The starting design was a nanobody (VHH) modelled against a NIPSNAP family containing protein from Plantibacter, of which the sequence used may represent a single domain.

Target: MITIHLRYRIDPEQLDTFTEYGRRWIRLVNRLGGDHHGYFLPAEGDNDEAFALFTFPSLAAYEQYRIAAETDPECIEAYELVRGTGCILRFERRFQRPLFGDERDEESQA

Starting design: QVQLVETGGGLVQPGGSLRLSCTASGFTLSTNINTWYRQAPGKQRELVAVIGTMSSLTNYTDSVRGRFTISRDNTKNMVYLQMNSLKPEDTAVYYCNVLFNPSWGQGTQVTVSS

Predicted structure:
Amino acid sequence: MITIHLRYRIDPEQLDTFTEYGRRWIRLVNRLGGDHHGYFLPAEGDNDEAFALFTFPSLAAYEQYRIAAETDPECIEAYELVRGTGCILRFERRFQRPLFGDERDEESQA
Amino acid sequence: QVQLVETGGGLVQPGGSLRLSCTASGFTLSTNINTWYRQAPGKQRELVAVIGTMSSLTNYTDSVRGRFTISRDNTKNMVYLQMNSLKPEDTAVYYCNVLFNPSWGQGTQVTVSS
């Protein structure tokens, strides 16, 4: 299993747009073979930082997700939501092995 | 800085065919996800077709599937939309773009009428 960690810098004046973007991608990742753990939005402290976490069974499954998303109409519509708006200023992507502390760790070892 | 030019539009009868062309100055289309959109009067711009970074990856909106074909010629840095079995509801201004580019070209008018 592989977990993708996204860290976003966003325009705090466009948090509503980013929230809708996140809501769409939770569903899209789940539809395209992932397990989305949620978006984590600004609350206390910095008002311009957000995170998202999702897991795929393998790097190969993640690659297939990226390929499928290139031409998926709903994925394109989600990207159109933020096209040219400046809502997402930058992001960082990291790949890590998850440790859930439950039976899902047995699946990771299979 | 990215400039997209759409050509090949015109007036055609129902059941006819047109081939639209898209050129770009300032970058290579083959390294990008290329799209065709259309906008009919009084409607929002809608996705018509998409070709991925690999030319075998294509998709279409349901209303044009089986009638329209998106393709790319990397040696000419061009993207095409072959439109067959045209219907009056295909009447629109057609735009090409790459994903994430906020700028639009002038588009090319397609009119399907008897």

The nanobody lay across a largely helical surface of the target. Its CDR2 met the stretch from Ile67 to Ile76, where binder Thr53 hydrogen-bonded to Glu70 and binder Asn59 to the backbone of Thr71. In CDR3, Leu99 and Phe100 rested against target Tyr79, while the backbones of Val98 and Asn101 bonded to target Arg83, in a loop. The framework also took part, with Tyr37 bonding to target Glu80, Leu47 covering Pro73 and Ile76, and Trp104 lying against Arg83. Residues are numbered sequentially along each chain, without an antibody numbering scheme.

All structures and outcomes described here were computed, from assessment of predicted interfaces, and none was measured. Each round applied mutations to the baseline, the best design up to that point.

In the first round, V50M was predicted to bind far worse than the starting design. Val50, in CDR2, had fitted against target Thr71 and Ile76, whereas the variant could not be placed reliably. The longer methionine may have been too much for a space suited to a compact, branched side chain.

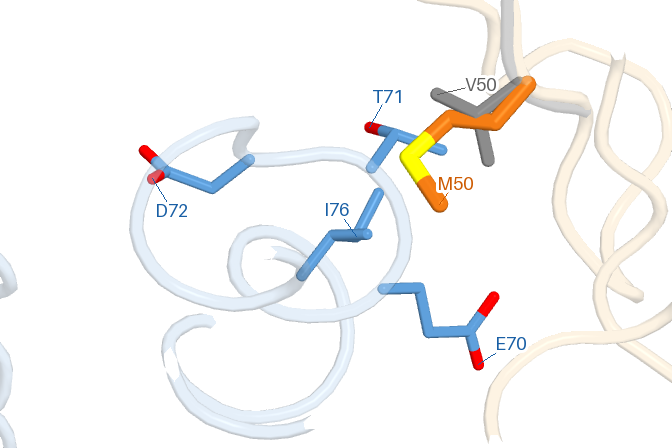
V50M overlaid on the earlier pose near Glu70, Thr71 and Ile76, with the old side chain gray, the new one orange and target residues blue. These views use one predicted model apiece and draw its polar contacts as dashes; the text counts only contacts that most of the models share.

The combination I33V+T53S+F100L was computed to be highly unfavorable. It trimmed Ile33, in CDR1, and Thr53, both adjoining target Glu70, and removed the aromatic ring beside target Tyr79. No dependable binding mode emerged, and the loss could not be assigned to any one mutation.

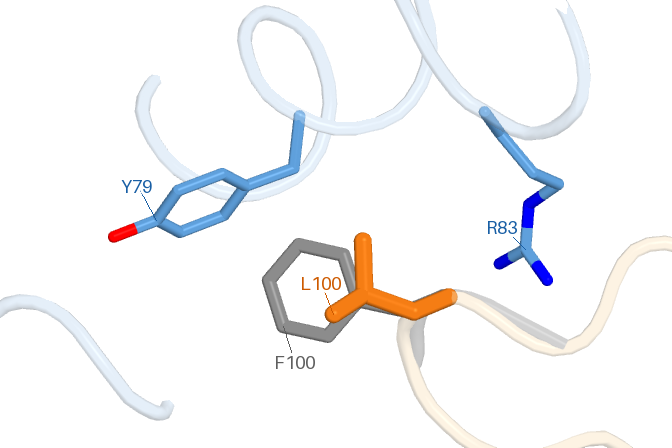
F100L overlaid on the earlier pose, with target Tyr79 and Arg83.

T53N+V98Y+P102Q was inferior by the score. It altered the hydrogen-bonding partner of target Glu70, put a large ring where the backbone held target Arg83, and replaced a CDR3 proline that only grazed Arg83 and Gly84. The variant's position was too uncertain to show which change mattered.

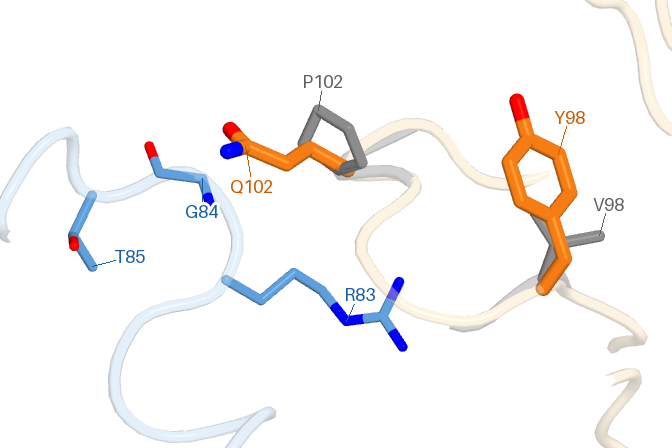
P102Q and V98Y overlaid on the earlier pose, with target Arg83, Gly84 and Thr85.

I33V+T53S+L99R was predicted to bind better and became the baseline. Val33 still touched target Glu70, and Ser53 kept the hydrogen bonds to it with less packing. Leu99 had lain against target Ile76 and Tyr79; Arg99 retained Tyr79 and reached Glu70, bonding to its backbone. Binder Leu47 and Asn59 meanwhile lost contact with target Pro73. Since I33V and T53S had also appeared in the second round, arginine was a plausible source of the gain, although it was not tested alone.

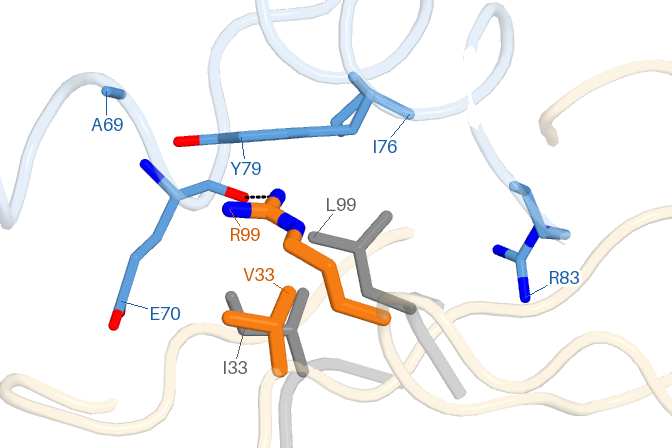
L99R and I33V, with target Glu70, Ile76, Tyr79 and Arg83.

S53D+N59D+R99K scored as far inferior to this new baseline, and its placement was unresolved. Aspartate at 53 would bring a negative charge up to target Glu70, while aspartate at 59 lacks the side-chain donor with which asparagine can bond to the backbone of target Thr71. Lysine also shortened the reach at 99. Any of these might have contributed.

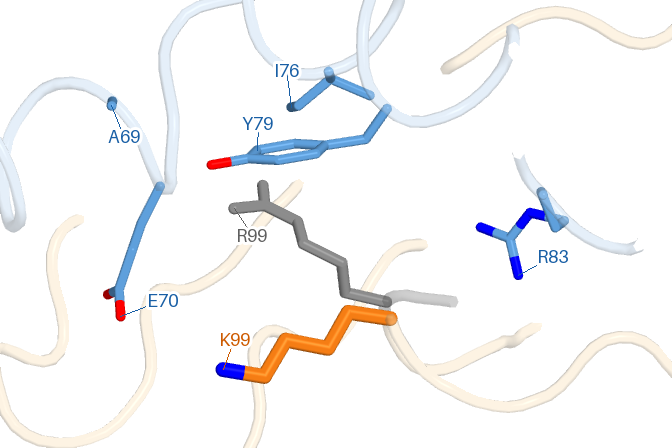
R99K overlaid on the earlier pose, with target Glu70, Ile76, Tyr79 and Arg83.

M54R+V98I was computed to be favorable, and both mutations were carried forward. Met54, in CDR2, had lain along target Arg66, Ile67 and Glu70, with a backbone hydrogen bond to Glu70. Arginine preserved these contacts and added salt bridges to target Glu63 and Glu70, which probably outweighed its closeness to the positive Arg66. Ile98 kept the backbone bond to target Arg83. Elsewhere, binder Tyr37 gained a hydrogen bond to Arg83 and Arg99 stopped packing against Glu70. The new charge pairing was the most evident explanation, though the two mutations were not separated.

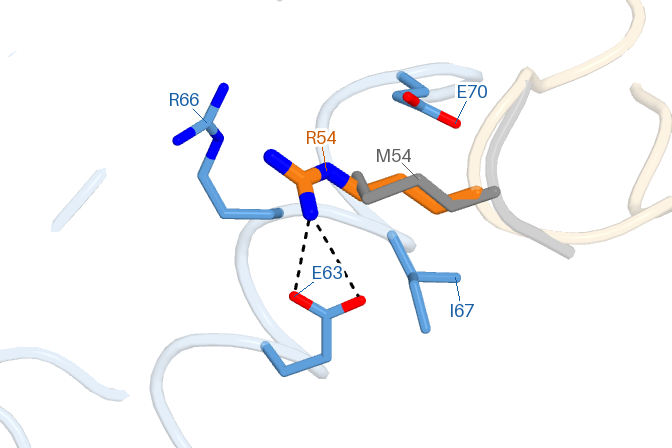
M54R, with target Glu63, Arg66, Ile67 and Glu70.

With V50N+R54M, predicted binding became much worse, and no trustworthy complex was obtained. Restoring methionine removed the charge that paired with the target's glutamates, and asparagine put a polar amide against target Thr71 and Ile76. Methionine had been compatible with a defined pose before, so the loss of that pose may have owed more to position 50.

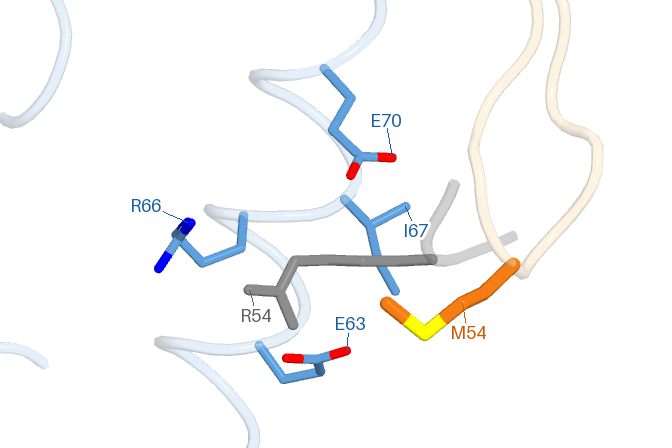
R54M overlaid on the earlier pose, with target Glu63, Arg66, Ile67 and Glu70.

R54K+N59M+R99M proved strongly unfavorable in the calculation. Lys54 kept the salt bridge to target Glu63 and the contact with Ile67, but no longer engaged Arg66 or Glu70. Met59 exchanged the hydrogen bond to target Thr71 for contact with Pro73, and Met99 lay against target Ile76 as well as Tyr79. The added hydrophobic contact apparently did not compensate for the lost polar interactions.

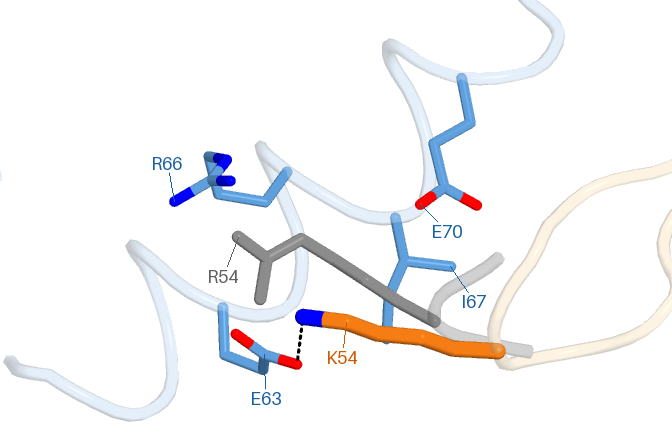
R54K, with target Glu63, Arg66, Ile67 and Glu70.

The single mutation R99D was predicted to bind far worse. Arg99 had been resting against target Tyr79, and with aspartate the nanobody had no well-defined position. A short carboxylate probably could not cover the ring and may have been repelled by target Glu70.

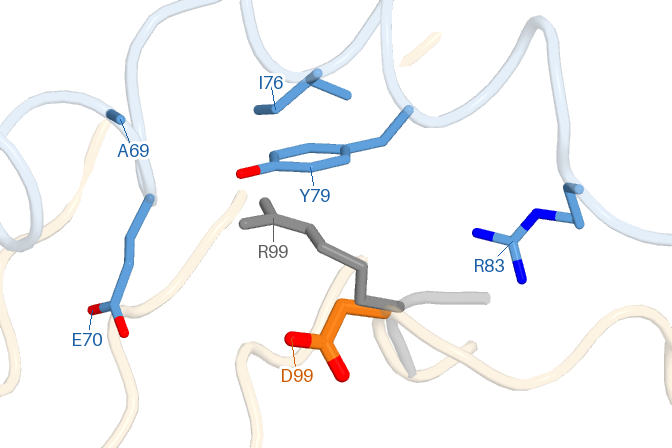
R99D overlaid on the earlier pose, with target Glu70, Ile76, Tyr79 and Arg83.

By the score, S53A+L57V+N101L was inferior to the baseline. Ala53 retained the backbone bond to target Glu70 but lacked the hydroxyl for a side-chain bond. Val57, like the leucine before it, only brushed target Ile67 and Thr71, and Leu101 preserved the backbone bond to target Arg83. Binder Arg99 regained contact with Glu70, while Tyr37 lost its bond to Arg83. The missing hydrogen bonds were a reasonable explanation.

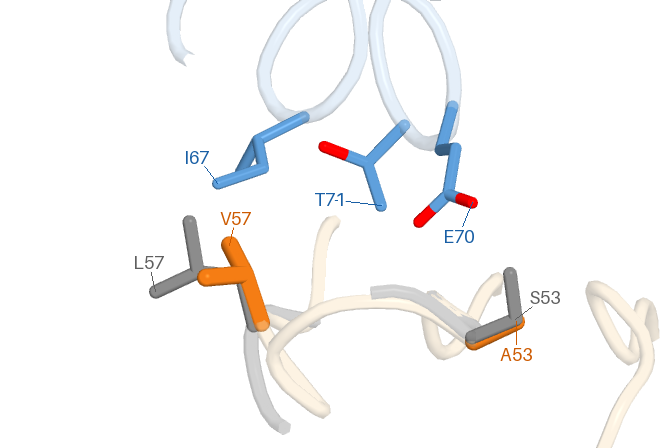
S53A and L57V, with target Ile67, Glu70 and Thr71.

F100L, introduced alone, was predicted to bind better and was adopted into the baseline. Leucine lay against target Tyr79 just as phenylalanine had, so the contacts did not explain the gain, although an aromatic ring was evidently unnecessary. The same mutation had belonged to the unfavorable second round, before Arg54, Ile98 and Arg99 were present, suggesting that its effect depended on the surrounding sequence.

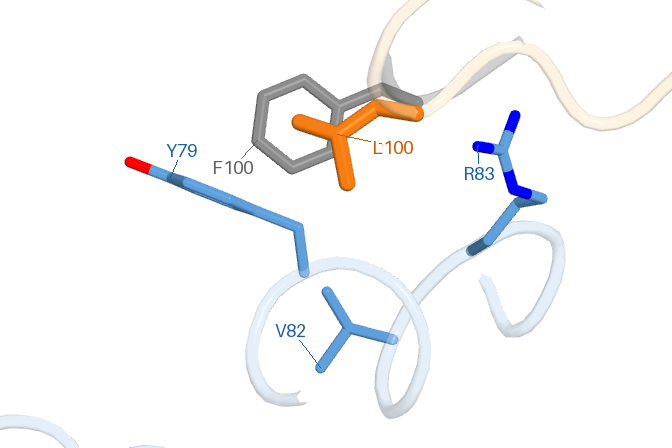
F100L, with target Tyr79, Val82 and Arg83.

S55G+I98F was computed to be very unfavorable and left the binding mode uncertain. Ser55 had made only marginal contact with target Ile67 and Glu70, but glycine could have loosened CDR2. Phenylalanine at 98, like tyrosine earlier, may have disturbed the backbone that held target Arg83, although neither ring was tested alone.

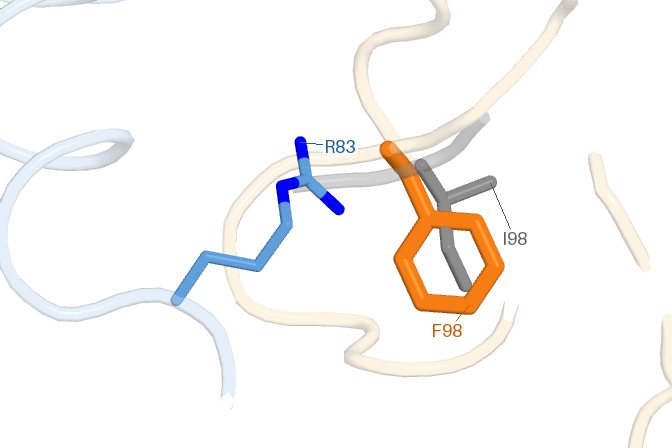
I98F overlaid on the earlier pose, with target Arg83.

For S55R+N97G, the prediction was of much worse binding. Arg55 settled against target Ile67, and binder Arg54 recovered a salt bridge to Glu70 that had lapsed in the baseline. In CDR3, however, glycine gave up most of the contact between Asn97 and target Arg83, and binder Tyr37 lost its bond to that residue. Weaker support around Arg83 may have outweighed the additions in CDR2.

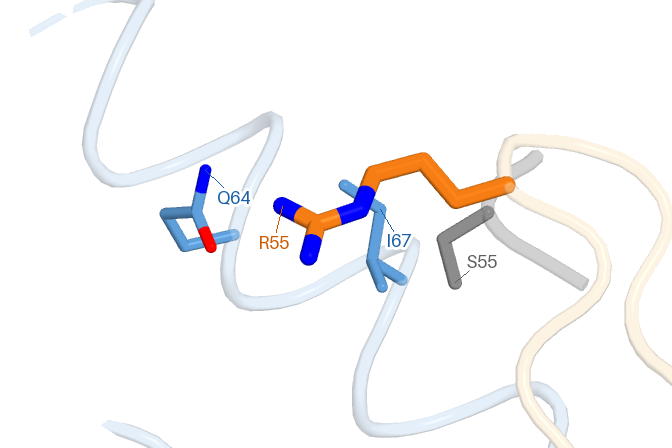
S55R, with target Gln64 and Ile67.

P102R scored as inferior. Proline had scarcely reached target Arg83 and Gly84, whereas arginine lay against Gly84, and binder Leu47 regained target Pro73. These added contacts did not account for the decline. Proline may have helped to shape CDR3, which would also fit the earlier result involving glutamine.

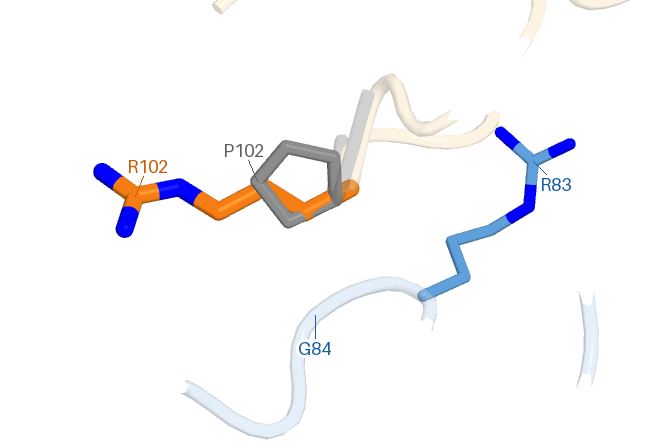
P102R, with target Arg83 and Gly84.

I98P+R99K was computed to be markedly unfavorable. Pro98 maintained the backbone bond to target Arg83, Lys99 both lay against and hydrogen-bonded to target Tyr79, and binder Leu47 touched Pro73. The like-charge approach of Arg99 to target Arg66 also disappeared. Nothing in these contacts explained so large a loss; proline may have strained the loop, or lysine may have been a poor substitute for arginine's flat guanidinium group.

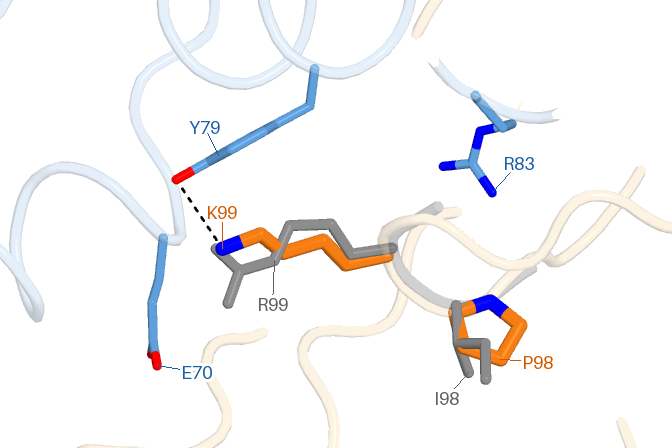
R99K and I98P, with target Glu70, Tyr79 and Arg83.

I98T+R99H was predicted to bind considerably worse, and the model could not locate it reliably. Threonine kept the branching of isoleucine but added polarity at a position whose backbone held target Arg83. Histidine offered target Tyr79 a shorter, mostly uncharged side chain. Their separate effects remained unknown.

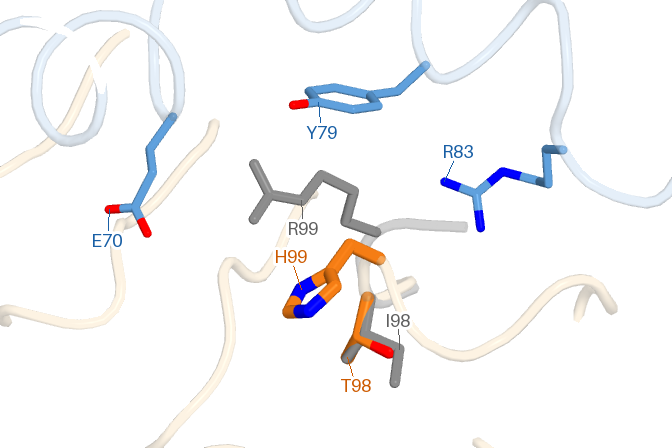
R99H and I98T overlaid on the earlier pose, with target Glu70, Tyr79 and Arg83.

R54N+L100V was greatly inferior by the score. Asn54 lost the salt bridge to target Glu63 and the contacts along Arg66 and Ile67, remaining only at the fringe of Glu70. Val100 no longer held target Tyr79. Binder Leu47 and Leu57 picked up contacts with target Pro73 and Ile67, respectively, but both shortened side chains appeared unable to reach their former partners.

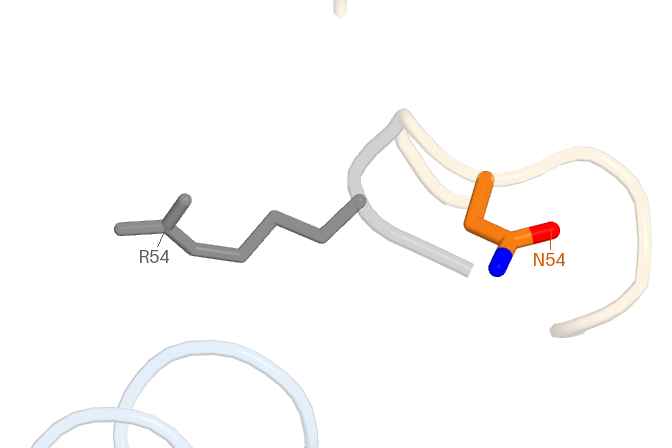
R54N, with the earlier binder overlaid on the new pose and no target residue near enough to be drawn.

R99G was computed to be strongly unfavorable. Removing the side chain abolished its contact with target Tyr79. Glycine formed a backbone bond to target Arg83, but binder Ile98 lost its own bond and Asn97 its contact there. Arg99 therefore seemed both to cover Tyr79 and to help keep the neighboring CDR3 residues in place.

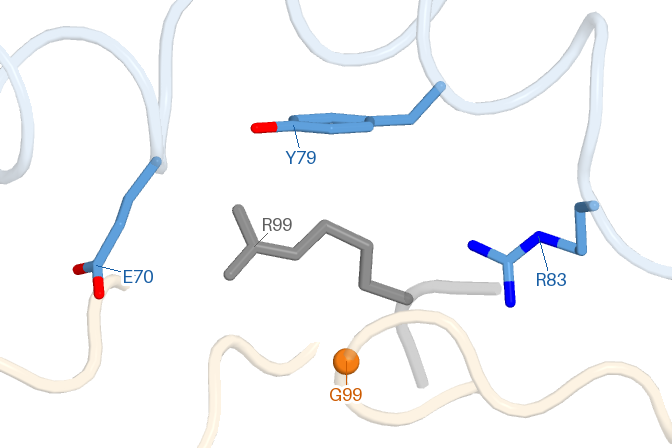
R99G, with target Glu70, Tyr79 and Arg83.

The best design overall was the baseline established in the eleventh round, carrying I33V+T53S+M54R+V98I+L99R+F100L. It was predicted to bind far better than the starting design, and its interface was modelled with confidence.

Final design: QVQLVETGGGLVQPGGSLRLSCTASGFTLSTNVNTWYRQAPGKQRELVAVIGSRSSLTNYTDSVRGRFTISRDNTKNMVYLQMNSLKPEDTAVYYCNIRLNPSWGQGTQVTVSS

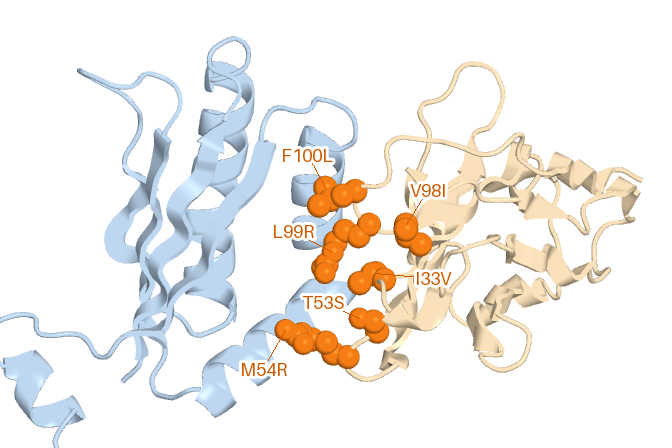
The final complex, with the target pale blue, the binder pale orange and side chains differing from the start as orange spheres.

Taken together, the predictions favored a binder that engaged both the target's acidic Glu63 and Glu70 and its Tyr79 and Arg83. On the acidic side, the preferred arrangement had arginine at binder position 54, long enough to lie along Ile67 and pair with Glu63, a small hydroxyl at 53 for Glu70, and valine at 33 beside it. Compact, nonpolar Val50 and Leu47 covered target Ile76, and Asn59 supplied a hydrogen bond to the backbone of Thr71. Against target Tyr79, the predictions favored arginine at 99 and leucine at 100. Target Arg83 was held by the backbones of binder Ile98 and Asn101 and the side chains of Asn97, Tyr37 and Trp104, with Tyr37 also bonding to Glu80.

The clearest changes to avoid, each computed to be unfavorable alone, were methionine at 50, aspartate or glycine at 99, and arginine in place of Pro102. Evidence from combined mutations argued more tentatively against losing the hydroxyl at 53, shortening 54 or 100, replacing Asn59 or Asn97, substituting lysine for the arginines at 54 and 99, and placing aromatic, polar or proline residues at 98. Extra contacts at the edge of the site were not enough to improve predicted binding in the variants that gained them, and the favored designs preserved the hydrogen bonds to target Glu70 and Arg83.